# A minibinder against a DUF302 domain, substitution by substitution

Let's begin with a phenylalanine. It sat on a strand of our target, a DUF302 domain-containing protein from Polyangiaceae, and offered its greasy ring to an 86-residue minibinder. Nobody measured binding here: every structure and effect came from computational prediction.

Here is the target: MKEHNRLRIERLTARYARRIEETRPTAEAEFLREFDALRERVLRPQMEEFAGELRKAGHAPRLVFDEGHGRPSIELALGLREATATRNVVGFCVIRWTGYPLQVLAYLEVNPTPFDLDRFARPADVSPERVEQLLVEAIEQILVCNAP

And here is the starting binder: GMEEVLRIFRADPRIAQDAAREVFRRLPSPEAKKSLLDDLHKAGVNRKPSSPPSDFTEKQLRALAEVLSKHAKKIGKTLEEIVDLV

Predicted structure:
């Protein structure tokens, strides 16, 4: 066997082993614990701060956890004063797509339009500064989309 | 051109979603971003957060590429240039 072919097989085998490790149940449990920590230490406090500002403006914001579907998540539902029946949310959730490791997704829903704002390979990649940027951008977009 | 972008999107549909986020991020105003979101909705290619990118049909990938190309022009870029960034 030529040396370059042996090295290539070694690299392919190493990549396969990393893929198996990343999808192991113990790795997923660790990911979910990290997301729970992110949610309680960063996402929830920041969303509560923005909810406070929305209440000062006469809106009825709510934090919604886990969407009721068993998917780890947290959403800030804006509850706009003049559009309370309309779904206007910004959220972060854990997603599992077939063939991919778990990811964190930041998303916007401005009824009827959903949109992916950002994706993160790990909960640790979600900085407080990035969360603030995403919440401001999403709230701005929701207000613009619902403006008369 | 467009056919090369479509080959890339077929090979990895996550690149199509990444391109959409890159165009959205670079658009200069909330009104321009709203126009993109409206066009994606009209074309039927916006997806819920839980939907896997592999669910795009060929017709949807082409419609998505056309919408993204239109909006990339507003920021002085071709869609190919956007795809190279992601």
């Amino acid at each position: 066997m030529k040396e370059h072919n042996r090295l290539r097989i070694e690299r392919l085998t190493a990549r396969y082993a990393r893929r198996i490790e990343e999808t192991r149940p113990t790795a997923e449990a660790e990911f979910l614990r990290e997301f729970d920590a992110l949610r309680e230490r960063v996402l929830r406090p920041q969303m509560e701060e923005f909810a406070g500002e929305l209440r000062k403006a006469g809106h009825a914001p709510r934090l919604v956890f886990d969407e009721g579907h068993g998917r780890p998540s947290i959403e800030l539902a804006l509850g706009l004063r003049e559009a309370t029946a309309t779904r206007n949310v910004v959220g972060f959730c854990v997603i599992r797509w077939t063939g991919y490791p778990l990811q964190v997704l930041a998303y916007l829903e401005v009824n009827p339009t959903p949109f992916d704002l950002d994706r993160f390979a790990r909960p640790a990649d979600v900085s407080p500064e990035r969360v603030e940027q995403l919440l401001v951008e999403a709230i701005e977009q929701i207000l613009v989309c619902n403006a008369p | 051109g467009m056919e090369e972008v479509l080959r890339i999107f077929r090979a990895d549909p996550r690149i199509a979603q990444d391109a959409a986020r890159e165009v959205f991020r670079r658009l200069p105003s909330p009104e321009a971003k709203k126009s993109l979101l409206d066009d994606l909705h009209k074309a039927g290619v916006n997806r819920k957060p839980s939907s896997p990118p592999s669910d795009f049909t060929e017709k949807q990938l082409r419609a998505l590429a056309e919408v993204l190309s239109k909006h990339a022009k507003k920021i002085g870029k071709t869609l190919e240039e956007i795809v190279d960034l992601v």

That ring was the target's Phe115, surrounded by binder residues Ala20 and Phe24 from helix 2 and Leu37 and Leu40 from helix 3. Helix 3 also reached a target helix carrying Glu137 and Gln141, while a binder loop ran past the target's Trp97. A script chose the substitutions, and each candidate was built from the running best and compared with it.

## P49V/S51A

With P49V/S51A, affinity was expected to stay about the same. In the binder's loop, valine took over proline's contacts with the target's Leu105 and Tyr107, a natural fit for another small hydrocarbon side chain. Ala51, like the serine, only grazed the target's Trp97. The starting design remained the running best.

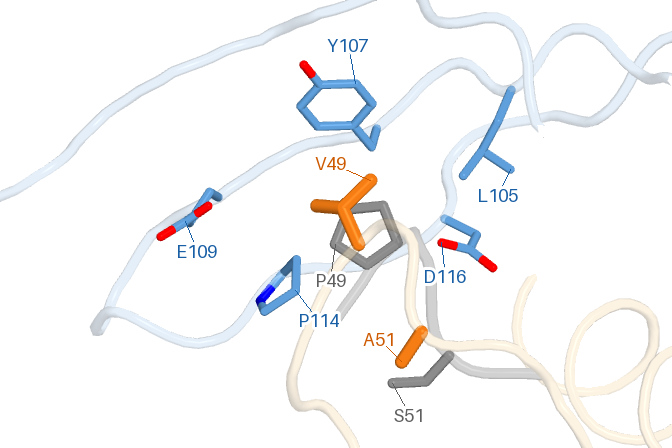
P49V/S51A near the target's Leu105, Tyr107 and Pro114, with old side chains gray, new ones orange and target residues blue. Throughout, dashed lines are the polar contacts of just the one model drawn; the discussion ignores those that don't recur across predictions.

## P30A/S51D

P30A/S51D left expected affinity essentially unchanged and was not kept. At position 30 in helix 3, alanine still rested against the target's Glu140 and Val144 and still hydrogen-bonded to Gln141. That bond came from the backbone, which presumably made the proline ring dispensable. In the loop, Asp51 stayed at the fringe of the target's Trp97.

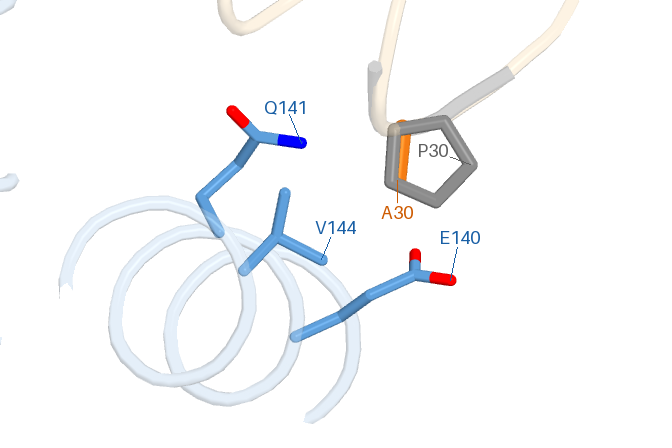
P30A beside the target's Glu140, Gln141 and Val144.

## K33F

K33F was expected to reduce affinity. Lys33, in helix 3, had formed a salt bridge with the target's Glu137 and leaned on Gln141. Phenylalanine kept Gln141 and reached the hydrophobic Leu108 and Phe115, but could not pair with the acid. The added greasy contact apparently failed to repay the lost charge pair, so lysine stayed.

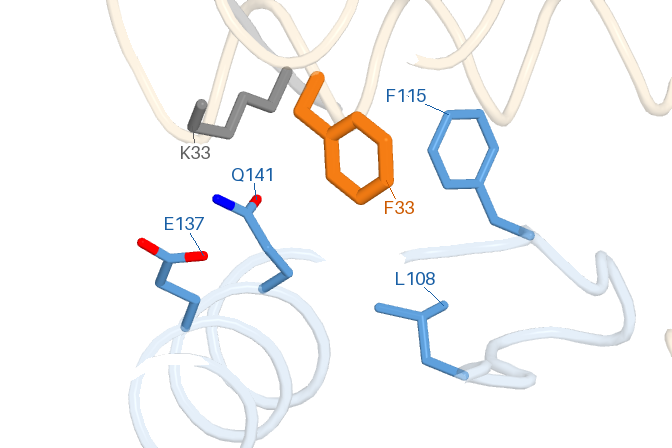
K33F among the target's Leu108, Phe115, Glu137 and Gln141.

## P52A

No real change in affinity was expected from P52A. Alanine lay against the target's Trp97 just as the loop proline had, suggesting that a methyl group was enough here. The running best kept its proline.

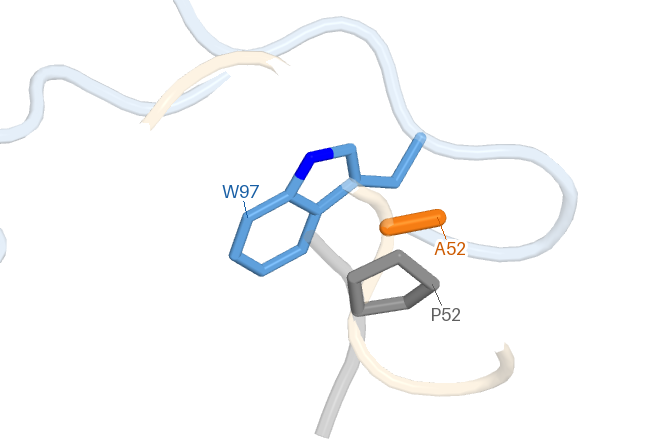
P52A next to the target's Trp97.

## D18K

For D18K, the expectation was reduced affinity. Asp18, in helix 2, had made a salt bridge to the target's Arg119, whereas lysine found no lasting partner. The binder shifted, and its Arg14 left the target's Trp97 and Tyr100. Putting a positive charge near an arginine plausibly drove that movement, and the candidate was dropped.

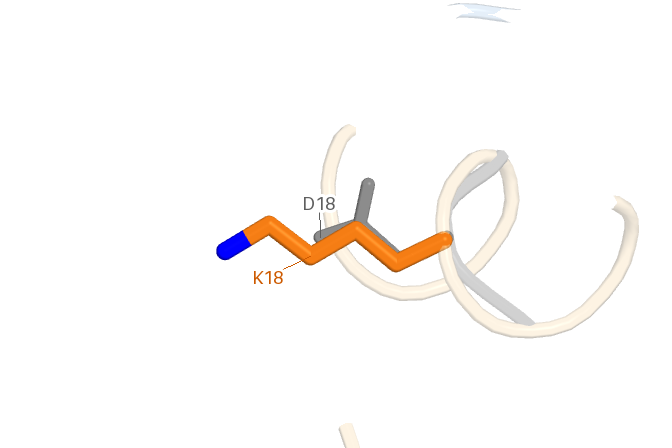
D18K with the old binder laid onto the new pose and no target residue near enough to draw.

## Q17V

Q17V was expected to enhance affinity, and it became the running best. Gln17, in helix 2, had only brushed the target's Trp97 and Asp116; valine settled against Asp116. Elsewhere, the binder's Glu31 gained the target's Val144, while its Phe24 lost Glu137. Valine cannot pair with an acid, so my inference is one of shape: a compact side chain sat more snugly than a long, flexible one.

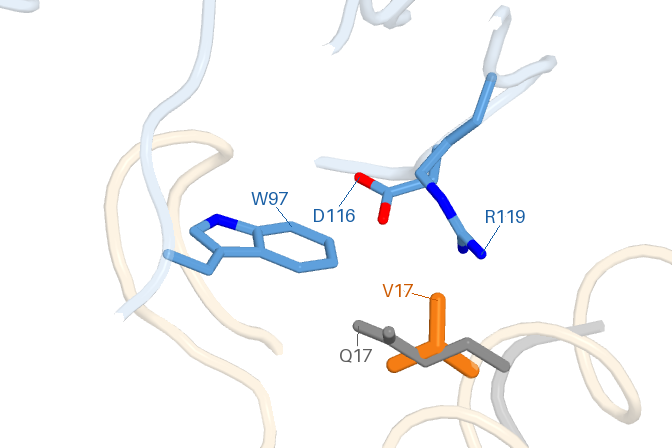
Q17V near the target's Trp97, Asp116 and Arg119.

## F24Y/K48Y

The pair F24Y/K48Y made little difference to expected affinity and was not carried forward. In helix 2, Tyr24 preserved the aromatic contact with the target's Phe115 and Leu117, though it lost Gln141. In the loop, Lys48 had skimmed the target's Glu109 and Pro114, and tyrosine rested more firmly on Pro114. Small gains and losses may have cancelled.

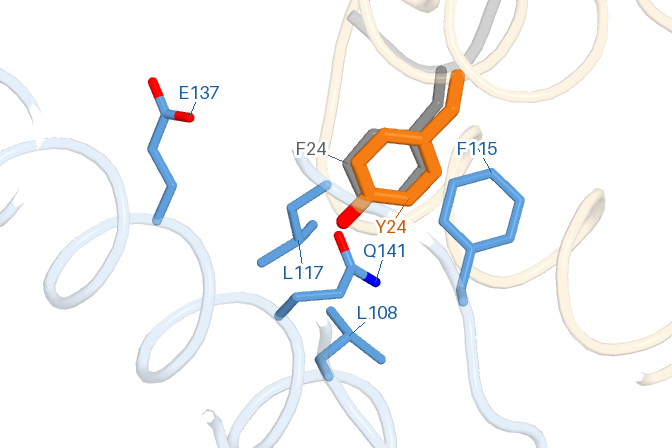
F24Y with the target's Phe115, Leu117, Glu137 and Gln141.

## F24K/P53R

F24K/P53R was expected to reduce affinity sharply, and was discarded. No reliable binding pose emerged, so we can reason only from the old contacts. Phe24 had covered the target's Phe115, Leu117 and Gln141, and the loop's Pro53 had lain on Trp97. Both substitutions put charge against hydrophobic surface, and either or both could have been responsible.

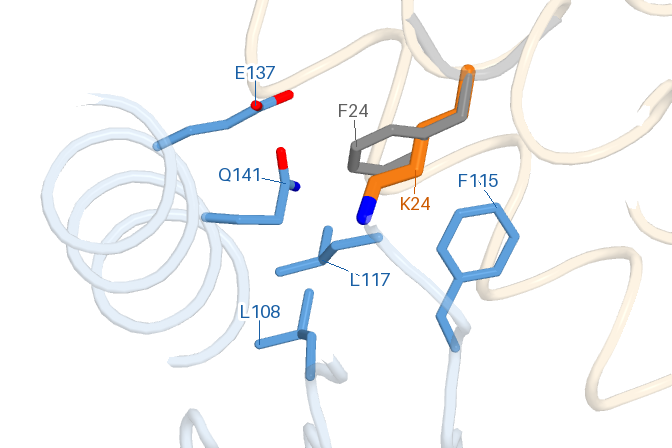
F24K laid onto the earlier design's pose, near the target's Phe115, Leu117 and Gln141.

## R14F

Expected affinity fell with R14F. Arg14, in helix 2, had rested on the target's Trp97 and Tyr100, despite the like charge of Arg119 nearby. Phenylalanine kept both aromatic partners and added contact with the target's Arg19 and Arg119, so the contacts don't readily explain the loss. Perhaps arginine's positive charge suited those electron-rich rings; in any case, it stayed.

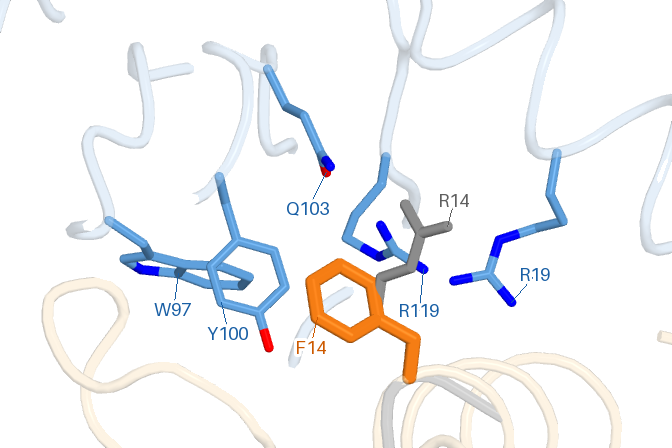
R14F among the target's Arg19, Trp97, Tyr100 and Arg119, with the old binder laid onto the new pose.

## N46D/P53S

Together, N46D/P53S were expected to reduce affinity, leaving the running best in place. Both sat in the binder's loop. Asp46 retained asparagine's contacts with the target's Thr113 and Pro114, but Ser53 let go of Trp97, and the binder's Pro49 lost its backbone hydrogen bond to that tryptophan. A loosened loop was a plausible cause, although the new charge at 46 could also have mattered.

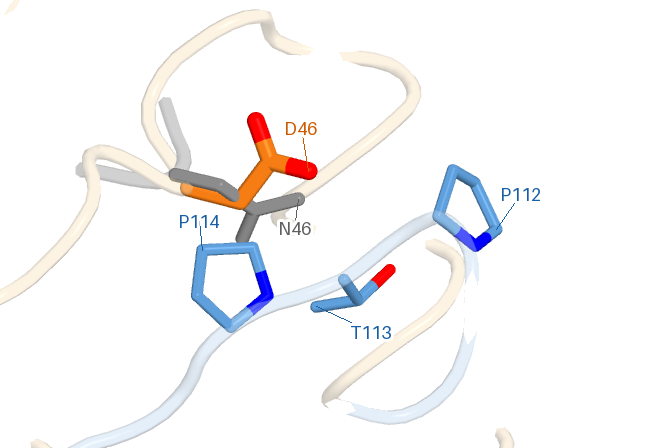
N46D beside the target's Pro112, Thr113 and Pro114.

## R14E/R47L

Reduced affinity was the expectation for R14E/R47L, which was set aside. Glu14 traded the target's Trp97 and Tyr100 for salt bridges with Arg19 and Arg119, while the binder's Asp18 lost its own bridge to Arg119. In the loop, Leu47 reached the target's Phe115, where arginine had just skirted Pro114. The new charge pairs may have displaced better interactions, but the two substitutions' effects could not be separated.

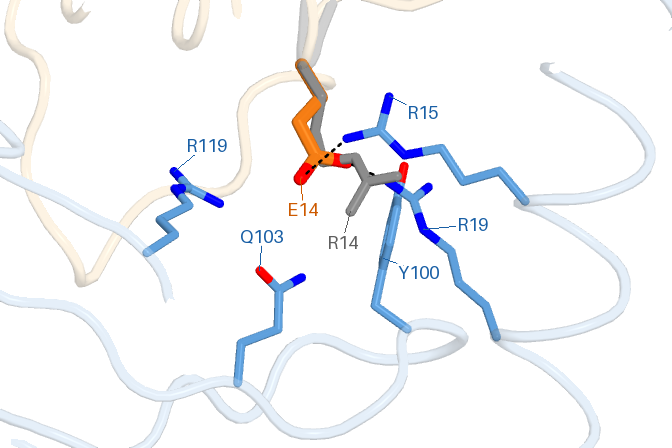
R14E near the target's Arg15, Arg19, Tyr100 and Arg119, with the old binder laid onto the new pose.

## S51N/P52N

S51N/P52N was expected to leave affinity roughly where it was. Asn51 remained marginal to the target's Trp97, while Asn52 kept proline's contact with that ring and added a hydrogen bond to Thr98. Such a bond may merely replace one to water. This stretch of loop again looked tolerant, and the running best stood.

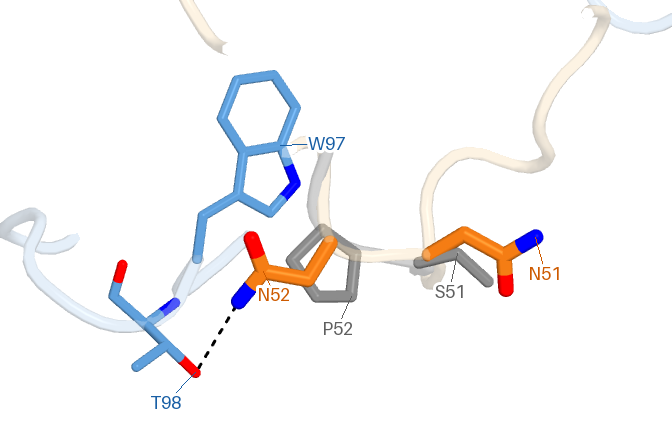
S51N/P52N beside the target's Trp97 and Thr98.

## P53E

On its own, P53E was expected to reduce affinity, and it was not adopted. Glutamate abandoned the target's Trp97 and made only glancing contact with Arg71, Arg96 and Thr98. Once more, the binder's Pro49 lost its backbone bond to Trp97. I would infer that Pro53 both covered the tryptophan and stiffened the loop, consistent with the earlier serine and arginine candidates.

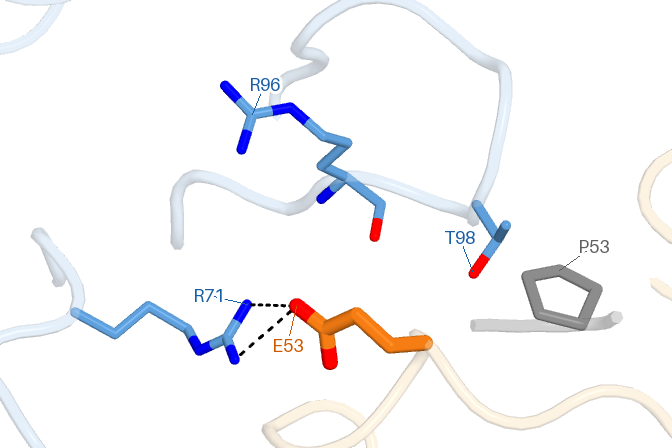
P53E near the target's Arg71, Arg96 and Thr98, with the old binder laid onto the new pose.

## K34L

A large drop in affinity was expected from K34L, so it went no further. Lys34, in helix 3, had touched the target's Cys145; with leucine, the complex could not be modelled convincingly. That modest contact hardly explains so big an effect. Lysine's reach or its charged, water-friendly tip may have mattered.

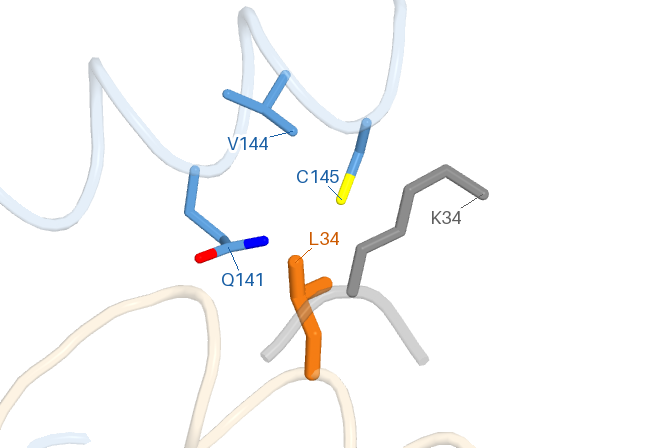
K34L laid onto the earlier design's pose, near the target's Gln141, Val144 and Cys145.

## R21M/S50D

With R21M/S50D, we had a candidate expected to enhance affinity, and it became the running best. Arg21, in helix 2, had lain along the target's Asp116, Leu117 and Asp118, with its charge close to Arg119. Methionine kept those contacts and settled against Arg119 too, plausibly relieving repulsion. In the loop, Asp50 stayed in faint contact with the target's Arg71 and lost serine's slight touch on Trp97. An acid near that arginine might also have helped, so neither substitution earned sole credit.

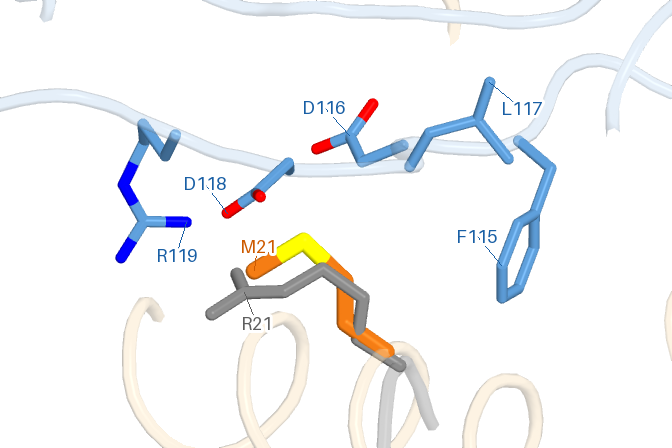
R21M along the target's strand from Phe115 to Arg119.

## K33E

K33E was expected to reduce affinity severely, and no trustworthy pose was found. It removed the helix 3 lysine that had bridged to the target's Glu137 and touched Gln141. In the old pose, acid would have faced acid, which may explain why reversing this charge cost so much when removing it with phenylalanine had already hurt. Lysine was retained.

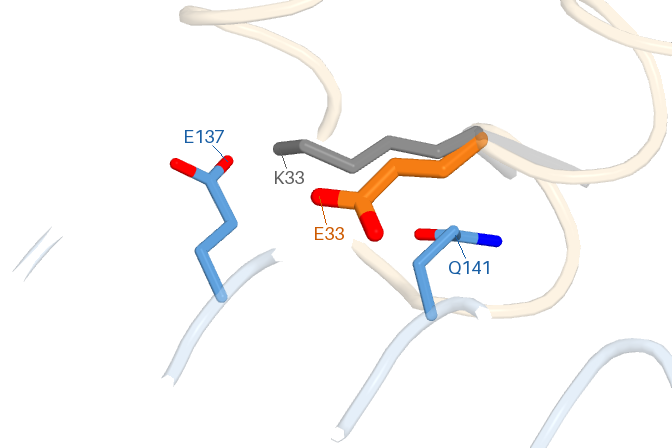
K33E laid onto the earlier design's pose, beside the target's Glu137 and Gln141.

## What this target wants from a binder

The best design overall carried Q17V/R21M/S50D. It had a confidently modelled interface and was expected to bind far better than the start.

Its sequence was: GMEEVLRIFRADPRIAVDAAMEVFRRLPSPEAKKSLLDDLHKAGVNRKPDSPPSDFTEKQLRALAEVLSKHAKKIGKTLEEIVDLV

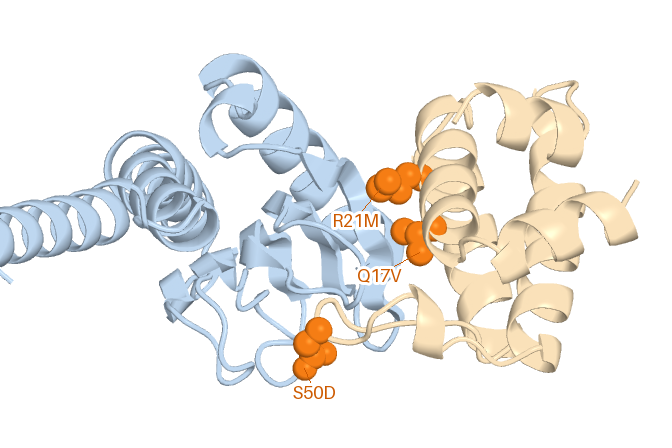
The final complex, with the target pale blue, the binder pale orange and side chains that differ from the start as orange spheres.

The predictions favored hydrophobic cover for the target's Phe115, supplied by the binder's Ala20, Leu37, Leu40 and an aromatic ring at 24. Along the same target strand, they favored compact valine at binder position 17 and, in combination with Asp50, uncharged methionine at 21.

Around that center, they favored matched charges: the binder's Asp18 for the target's Arg119, and its Lys33 for Glu137. Lysine was also preferred at 34, for less clear reasons. At the target's Trp97, the preferred partners were the binder's Arg14 and Pro53, along with the backbone of Pro49. Binder positions 30, 49, 51 and 52 tolerated the replacements tried.

What the predictions argued against was reversing either of those charge pairs, putting polar or charged side chains at 53, and giving up the binder's Arg14, Lys33 or Lys34 for a greasier residue, even when it made extra contacts.